# Mutating a nanobody against the S1 domain of polyribonucleotide nucleotidyltransferase

Target sequence: GKIYEGPVVKLLEFGALVNILPGKDGLLHISEISNERVKEVKDYLAEGQVVRVKLLAADERGRLRLSLK

Starting nanobody (VHH): EVQLVESGGGLVQPGGSLTLSCAASGSIFDFYIMAWYRQAPGKKRELVAEIFSDGEINYMDSVKGRFTISRDNAKNSVYLQMNSLRAEDTAVYYCAALEIVDSYYKGEHWGQGTLVTVSS

The predicted pose of the binder on its target:
């Protein structure tokens, strides 16, 4: 549940990749961008935008799941 | 390069069932997410179902209880079982995958699509 701050690195259909630590990007899934329904990631986020995200989980391969909620 | 190939689409009556398949040319262990999207004519493409590498599954609300996503690691494949089909499910269905290898983003991959038509 830790909070991190970092830039959006890439926009995807699945959501956005956000850099939260050196060499560590996480997925901000489209369902985690807003409590309102998000149809398109680009309507809420832009590459280079700095966001505050919560780390929800990490899998054993180091893939990070993030949330704006 | 990763290739995703969908199959199993076709014409079906309302209330019927279809199974869509998506075969991957690479190891599906490198996919953080595999998913089915659909796009009806004149509409934006929308997520139908997704499965994360850890087995977590999400569905859009209108398909919950009717559709089931699953994967078969031995066949490098993901499936969408569609039951109780309705006219509103008519669309081109796309397989998609988010490839992350050793914490590196490698790509967002898409299949060519398979048409599902639900009509009397």
């Amino acid at each position: 549940g830790k909070i991190y701050e970092g830039p959006v690195v890439k926009l995807l259909e699945f959501g956005a990749l956000v850099n939260i630590l050196p060499g560590k990007d996480g997925l901000l899934h489209i369902s985690e961008i807003s409590n309102e329904r998000v149809k398109e990631v680009k309507d809420y986020l832009a590459e280079g935008q700095v966001v505050r995200v919560k780390l929800l989980a990490a899998d054993e391969r180091g893939r990070l799941r993030l949330s704006l909620k | 390069e990763v290739q995703l190939v969908e199959s199993g689409g076709g014409l079906v009556q309302p209330g019927g069932s279809l199974t869509l398949s998506c075969a991957a040319s690479g190891s599906i262990f490198d996919f953080y997410i595999m998913a089915w999207y659909r796009q009806a004519p004149g509409k934006k493409r929308e997520l139908v179902a997704e499965i994360f590498s850890d087995g977590e599954i999400n569905y859009m609300d209108s398909v919950k209880g009717r559709f089931t996503i699953s994967r078969d690691n031995a066949k490098n494949s993901v499936y969408l079982q569609m039951n109780s089909l309705r006219a509103e499910d008519t669309a081109v269905y796309y397989c998609a995958a988010l490839e992350i290898v050793d914490s590196y983003y490698k790509g967002e991959h898409w299949g060519q699509g398979t048409l599902v038509t639900v009509s009397s």

The target is the S1 motif domain of polyribonucleotide nucleotidyltransferase from Polynucleobacter necessarius subsp. necessarius. Its site combines a hydrophobic patch (Leu12, Phe14, Leu17, Leu27) with His29 and a basic stretch running from Arg61 in a loop to Arg63 and Arg65 in a strand. Numbering is sequential along each chain and follows no antibody scheme.

All structures and outcomes here are model predictions, untested by experiment. Each candidate is made from, and compared with, the parent sequence, meaning the best design so far.

## Candidate 1: p.Ile100Asp and p.Tyr105Lys

With Asp100 and Lys105 in CDR3, the candidate comes out far behind in the prediction. In the parent sequence, Ile100 rests against target Arg63 and hydrogen bonds to it through the backbone, while Tyr105 covers target Lys10, Leu12 and Leu17. The candidate cannot be placed reliably. Both charges probably suit nonpolar packing poorly, but their effects cannot be separated.

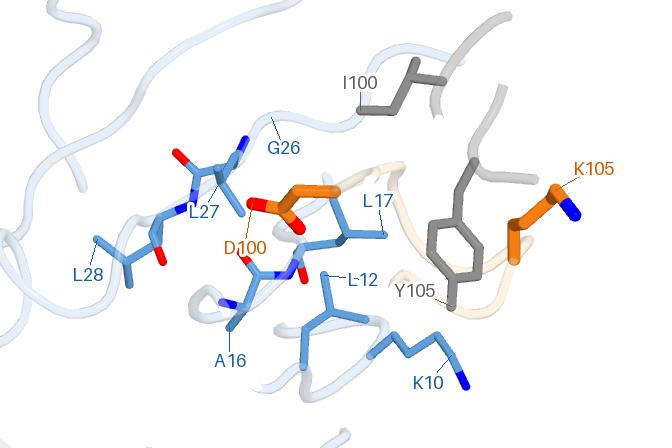
Mutations p.Ile100Asp and p.Tyr105Lys laid onto the parent pose, with old side chains gray, new ones orange and target residues, including Lys10, Leu12 and Leu17, blue. The close-ups each come from a single predicted structure, whose polar contacts are dashed; the text follows the consensus of the predictions, so the two can differ.

## Candidate 2: p.Phe52Tyr and p.Glu108Val

The modelled interaction gets weaker with Tyr52 and Val108. Phe52 in CDR2 normally lies against target His29 and Arg65, and Glu108 in CDR3 hydrogen bonds to the backbone of target Glu13 and Phe14. The new contacts are uncertain. Valine's side chain cannot make such bonds, although tyrosine's added hydroxyl could also contribute.

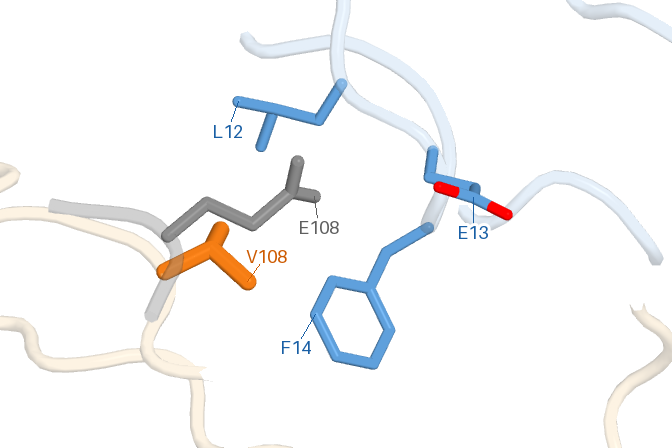
Mutation p.Glu108Val beside target Leu12, Glu13 and Phe14.

## Candidate 3: p.Asp102Gly and p.Tyr105Phe

Gly102 and Phe105 put this candidate ahead in the prediction, and both CDR3 mutations are carried forward. Asp102 has no steady partner, whereas glycine grazes target Arg61, Gly62 and Arg63. Phe105 keeps tyrosine's contacts with target Lys10, Leu12 and Leu17.

A more flexible loop or a less polar ring may explain the gain. It comes despite the loss of binder Ser53's hydrogen bond to target Asp59 and binder Asp54's salt bridge to target Arg65.

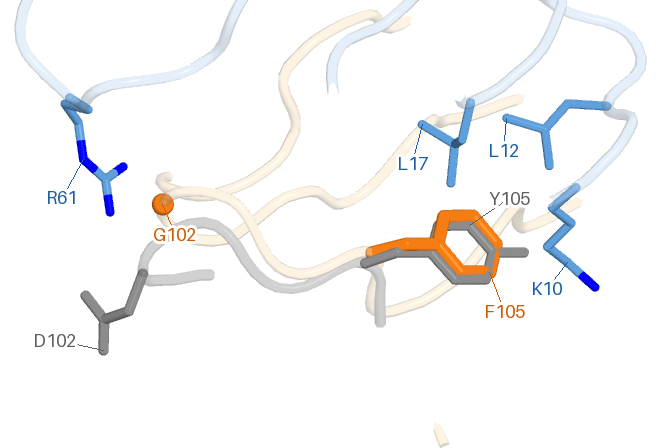
Mutations p.Asp102Gly and p.Tyr105Phe with target Lys10, Leu12, Leu17 and Arg61.

## Candidate 4: p.Tyr32Arg and p.Phe105Leu

Introducing Arg32 and Leu105 makes the modelled interaction much weaker, and no dependable pose emerges. Tyr32 in CDR1 sits against target Leu27 and Arg63, so arginine would bring like charges together. Leucine may also cover target Leu12 and Leu17 less fully than the Phe105 ring does.

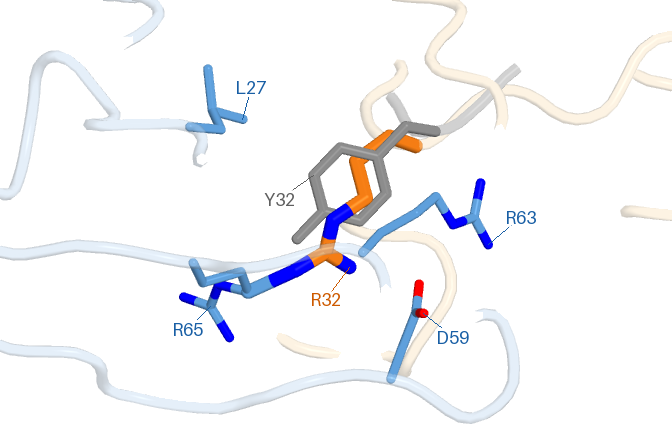
Mutation p.Tyr32Arg near target Leu27, Asp59, Arg63 and Arg65.

## Candidate 5: p.Phe52Gly

Gly52 alone leaves the candidate far behind in the prediction. It removes the ring that meets target His29 and Arg65, and the complex is no longer modelled with confidence. Aromatic faces pair well with histidine and arginine, so lost packing is a likely cause, perhaps alongside a looser CDR2 backbone.

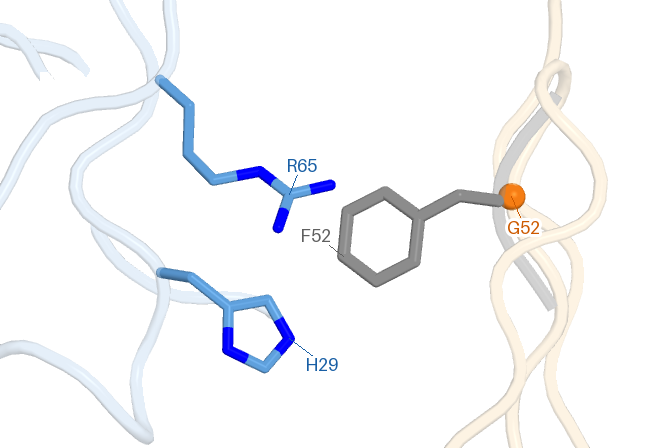
Mutation p.Phe52Gly laid onto the parent pose beside target His29 and Arg65.

## Candidate 6: p.Glu50Met and p.Phe105Met

Methionines at 50 and 105 weaken the modelled interaction sharply. Glu50 in CDR2 touches target His29 and hydrogen bonds to it, a role methionine fills poorly. At 105, a flexible chain replaces the ring over target Lys10, Leu12 and Leu17. Either could matter, and there is no trustworthy structure to inspect.

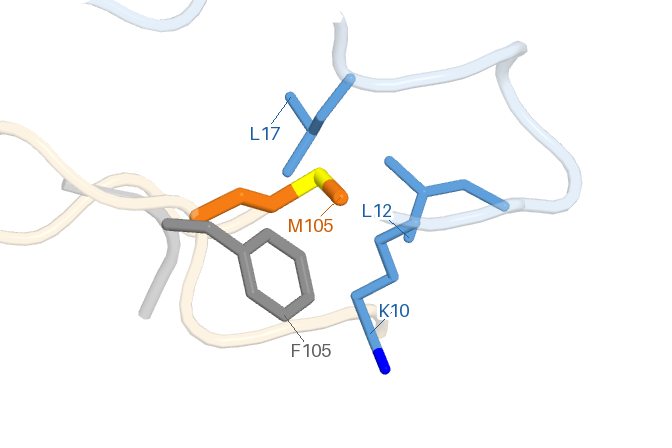
Mutation p.Phe105Met overlaid on the parent pose with target Lys10, Leu12 and Leu17.

## Candidate 7: p.Phe29Glu and p.Glu50Thr

The prediction puts Glu29 with Thr50 far behind, without a settled arrangement. Phe29 in CDR1 leans on target Arg61 and bonds to it through the backbone. Glutamate could attract that arginine but gives up the ring, while threonine may be too short to reach target His29 as Glu50 does.

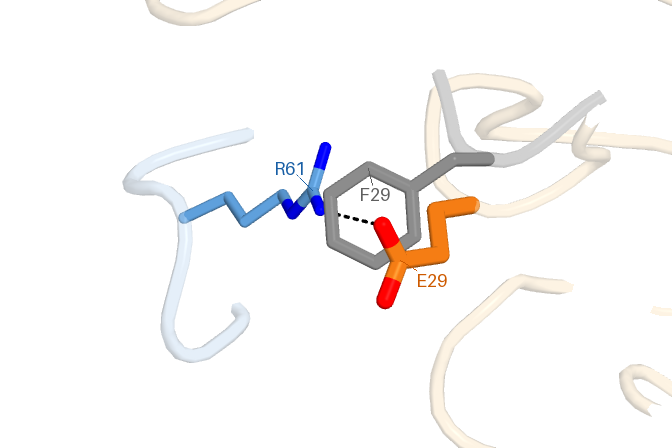
Mutation p.Phe29Glu next to target Arg61.

## Candidate 8: p.Ile100Phe and p.Val101Glu

With Phe100 and Glu101, the modelled interaction gets stronger, and both enter the parent sequence. Position 100 loses its backbone hydrogen bond to target Arg63 but stays against that residue and now reaches target Leu17. Val101 only brushes target Arg61, and Glu101 has no lasting contact.

Elsewhere, binder Asp30 gains a salt bridge to target Arg63, Ser53 regains target Asp59, and Ser103 meets target Lys24. Binder Phe29 lets go of target Arg61, as Leu98 does of target Leu12. The ring's wider reach is a plausible cause, though neither mutation is tested alone.

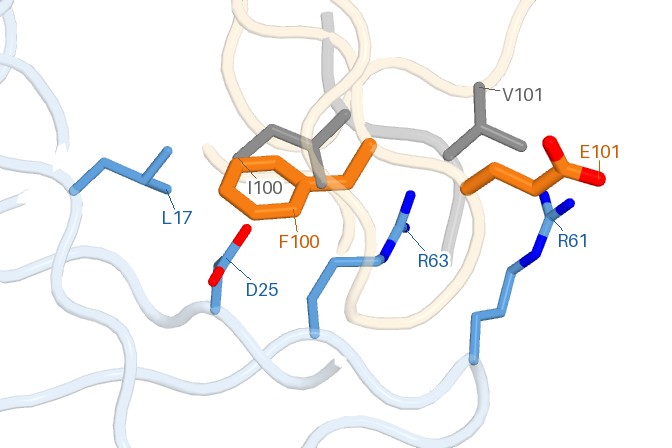
Mutations p.Ile100Phe and p.Val101Glu with target Leu17, Asp25, Arg61 and Arg63.

## Candidate 9: p.Tyr32Gln and p.Glu50Gln

Glutamines at 32 and 50 come out far behind in the prediction. Yet Gln32 still meets target Leu27 and Arg63, and Gln50 still hydrogen bonds to target His29. Other contacts shift both ways: binder Asp30 loses its salt bridge to target Arg63, for example, while Asp54 regains one to target Arg65. The contacts do not explain so large a drop.

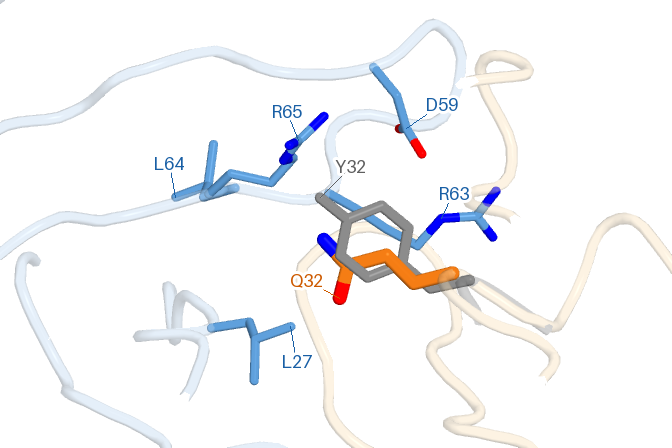
Mutation p.Tyr32Gln among target Leu27, Asp59, Arg63 and Arg65.

## Candidate 10: p.Phe31Tyr and p.Ser53Tyr

A much weaker modelled interaction follows from tyrosines at 31 and 53. Phe31 in CDR1 only skims target Arg63, whereas Ser53 in CDR2 hydrogen bonds to target Asp59 and Arg63. A bulky ring may not fit serine's polar niche, though the candidate's placement is too uncertain to confirm this.

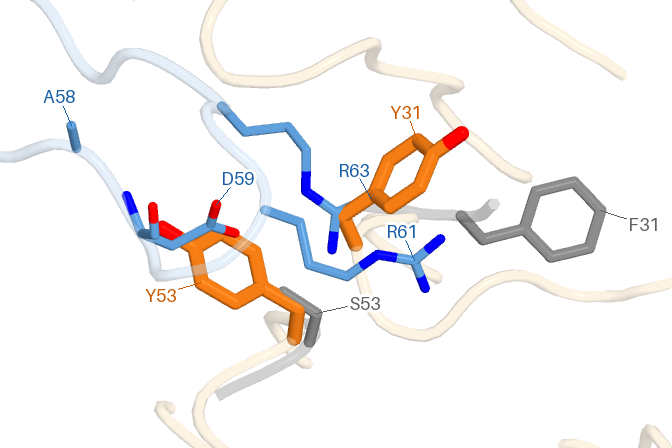
Mutations p.Phe31Tyr and p.Ser53Tyr laid onto the parent pose near target Asp59, Arg61 and Arg63.

## Candidate 11: p.Ile33Lys and p.Phe105Met

The candidate carrying Lys33 and Met105 falls far behind in the prediction and has no reliable docking. Ile33 in CDR1 helps surround target Phe14, where a lysine charge would probably be costly to bury. Met105 again removes the ring over target Leu12 and Leu17, so the cause remains ambiguous.

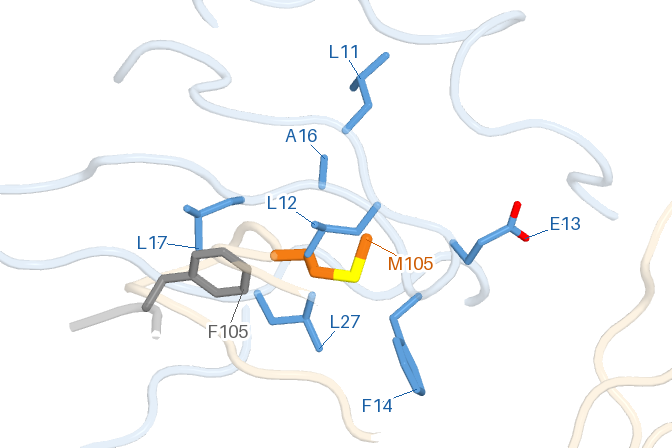
Mutation p.Phe105Met overlaid on the parent pose near target Leu12, Phe14, Leu17 and Leu27.

## Candidate 12: p.Phe100Asp

Asp100 by itself makes the modelled interaction far weaker and leaves the pose unresolved. Phe100 spans target Leu17 and Arg63. Although aspartate could in principle pair with arginine, the result suggests that this position needs nonpolar surface more than a complementary charge.

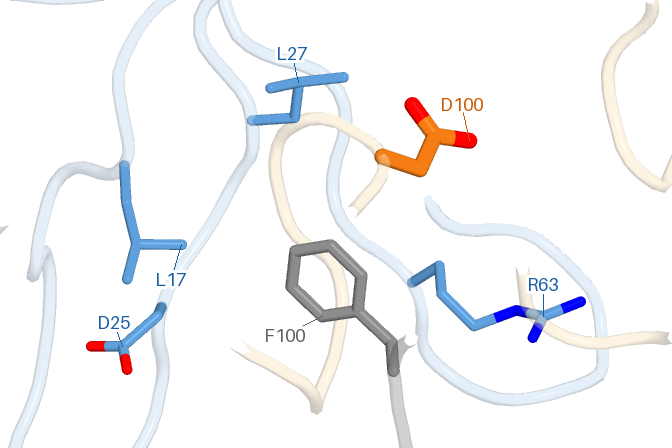
Mutation p.Phe100Asp laid onto the parent pose with target Leu17, Asp25, Leu27 and Arg63.

## Candidate 13: p.Phe52Met and p.Glu108Gln

Together, Met52 and Gln108 land far behind in the prediction. Methionine keeps Phe52's contact with target Arg65 but loses His29. Gln108 retains the hydrogen bond to the backbone of target Glu13, but loses the one to Phe14 and the contact with Leu12. Binder Lys44 also leaves target Glu40, while Asp54 regains target Arg65. The missing ring or the reduced backbone bonding could each be responsible.

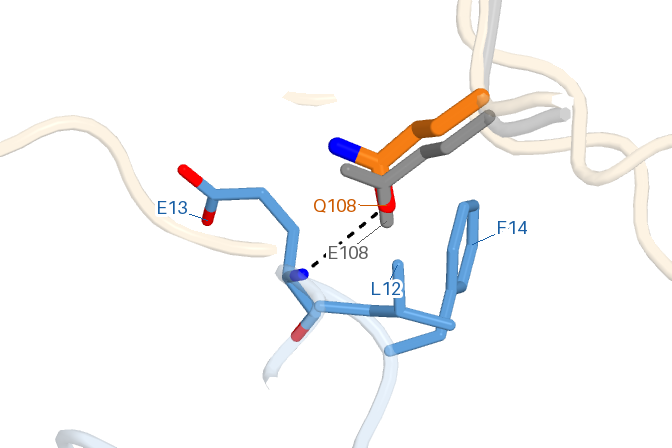
Mutation p.Glu108Gln beside target Leu12, Glu13 and Phe14.

## Candidate 14: p.Phe100Ser and p.Gly102Asp

The modelled interaction weakens greatly with Ser100 and Asp102, and no convincing complex forms. Serine is probably too small to span target Leu17 and Arg63 as Phe100 does. Restoring aspartate at 102 may also restrict the loop where glycine passes target Arg61, Gly62 and Arg63.

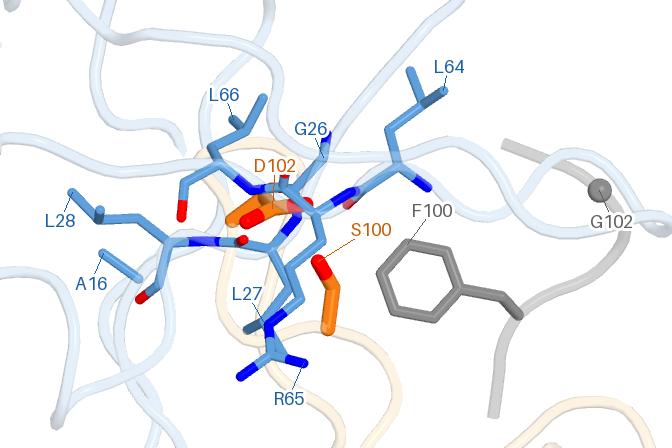
Mutations p.Phe100Ser and p.Gly102Asp overlaid on the parent pose with target Leu27, Leu64 and Arg65.

## Candidate 15: p.Phe52Trp

Trp52 comes out ahead in the prediction and joins the parent sequence. Like phenylalanine, it lies against target His29 and Arg65, and its larger ring plausibly covers them better. Binder Phe29 gains a backbone hydrogen bond to target Arg63 as Asp30 loses its salt bridge there. Binder Glu50 stops pressing against target His29 but keeps its hydrogen bond.

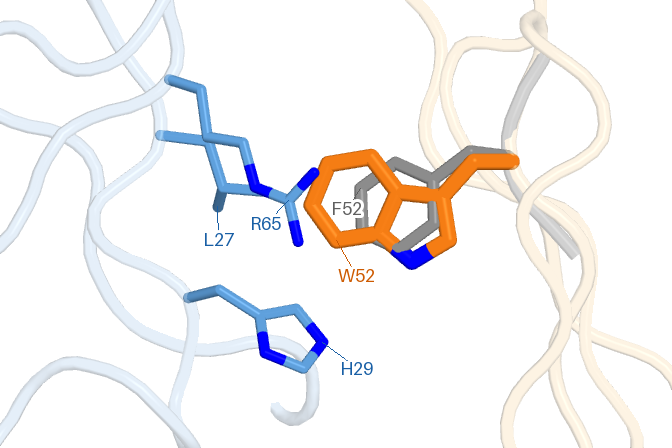
Mutation p.Phe52Trp with target Leu27, His29 and Arg65.

## Candidate 16: p.Phe31Leu and p.Ser53Asn

Leu31 with Asn53 gives a weaker modelled interaction. Leucine, like Phe31, makes only glancing contact with target Arg63. Asparagine keeps Ser53's hydrogen bond to target Asp59 but loses the one to Arg63, perhaps because its longer side chain fits differently. Binder Ser103 also parts from target Lys24.

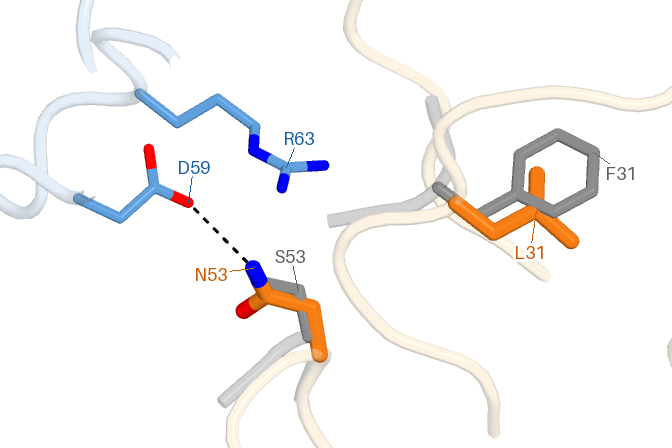
Mutations p.Phe31Leu and p.Ser53Asn near target Asp59 and Arg63.

## Candidate 17: p.Phe31Leu

Leu31 alone comes out about level in the prediction and is not kept. Its contact with target Arg63 stays marginal. Binder Lys44 loses its packing against target Glu40, and Ser53 its bond to target Asp59, at no evident cost. This points to Asn53 as the likely liability in the previous candidate.

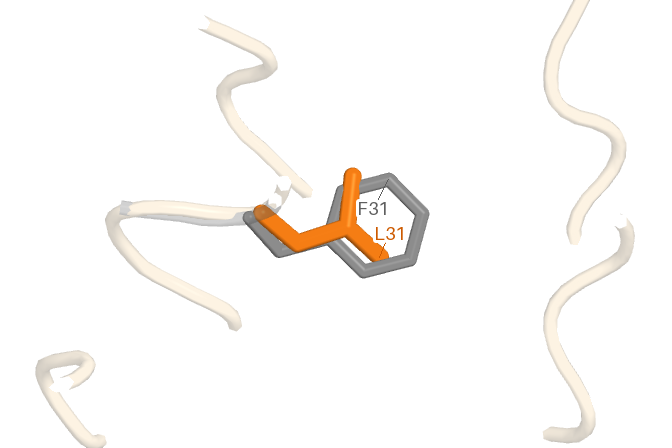
Mutation p.Phe31Leu, with no target residue close enough to be drawn.

## The final design

The best design is candidate 15, which carries p.Phe52Trp, p.Ile100Phe, p.Val101Glu, p.Asp102Gly and p.Tyr105Phe. It comes out far ahead of the starting nanobody in the prediction, with a confidently modelled interface.

Final sequence: EVQLVESGGGLVQPGGSLTLSCAASGSIFDFYIMAWYRQAPGKKRELVAEIWSDGEINYMDSVKGRFTISRDNAKNSVYLQMNSLRAEDTAVYYCAALEFEGSYFKGEHWGQGTLVTVSS

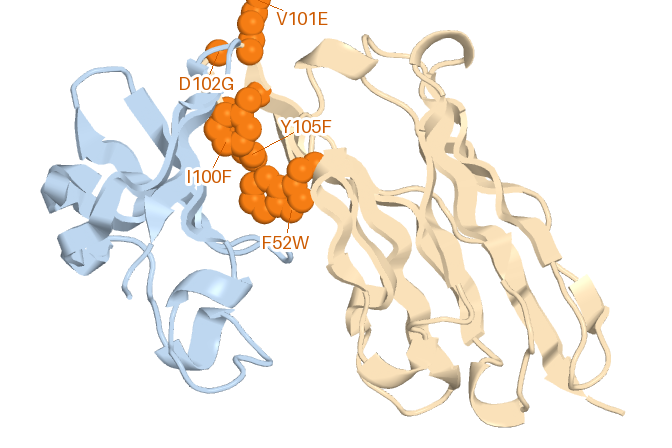
The whole final complex, with the target pale blue, the binder pale orange and side chains that differ from the start as orange spheres.

## What this target wants from a binder

The predictions favor aromatic rings laid over the target's leucines, histidine and long basic side chains. The clearest evidence is at binder position 52, against target His29 and Arg65, where tryptophan beats phenylalanine and glycine falls far behind. At 100, against target Leu17 and Arg63, phenylalanine is strongly preferred to aspartate. Phe105 over target Lys10, Leu12 and Leu17 is favored together with Gly102, though their shares are unknown.

The favored model also surrounds target Phe14 with binder Ile33, Ala35, Tyr37, Ala96 and Leu98, and keeps Tyr32 against target Leu27 and Arg63. Its polar anchors include Glu50 at target His29, Glu108 at the backbone of target Glu13 and Phe14, and a small serine at 53, whose bond to target Arg63 appears to matter more than its bond to Asp59. Binder Asp30 and Glu56 pair with target Arg61 and Arg65, respectively. Support for these positions comes only from modelled contacts or paired mutations.

Peripheral position 31 tolerates leucine, but the predictions argue against removing the central rings, enlarging Ser53, or putting charge into hydrophobic contacts, even beside a target arginine.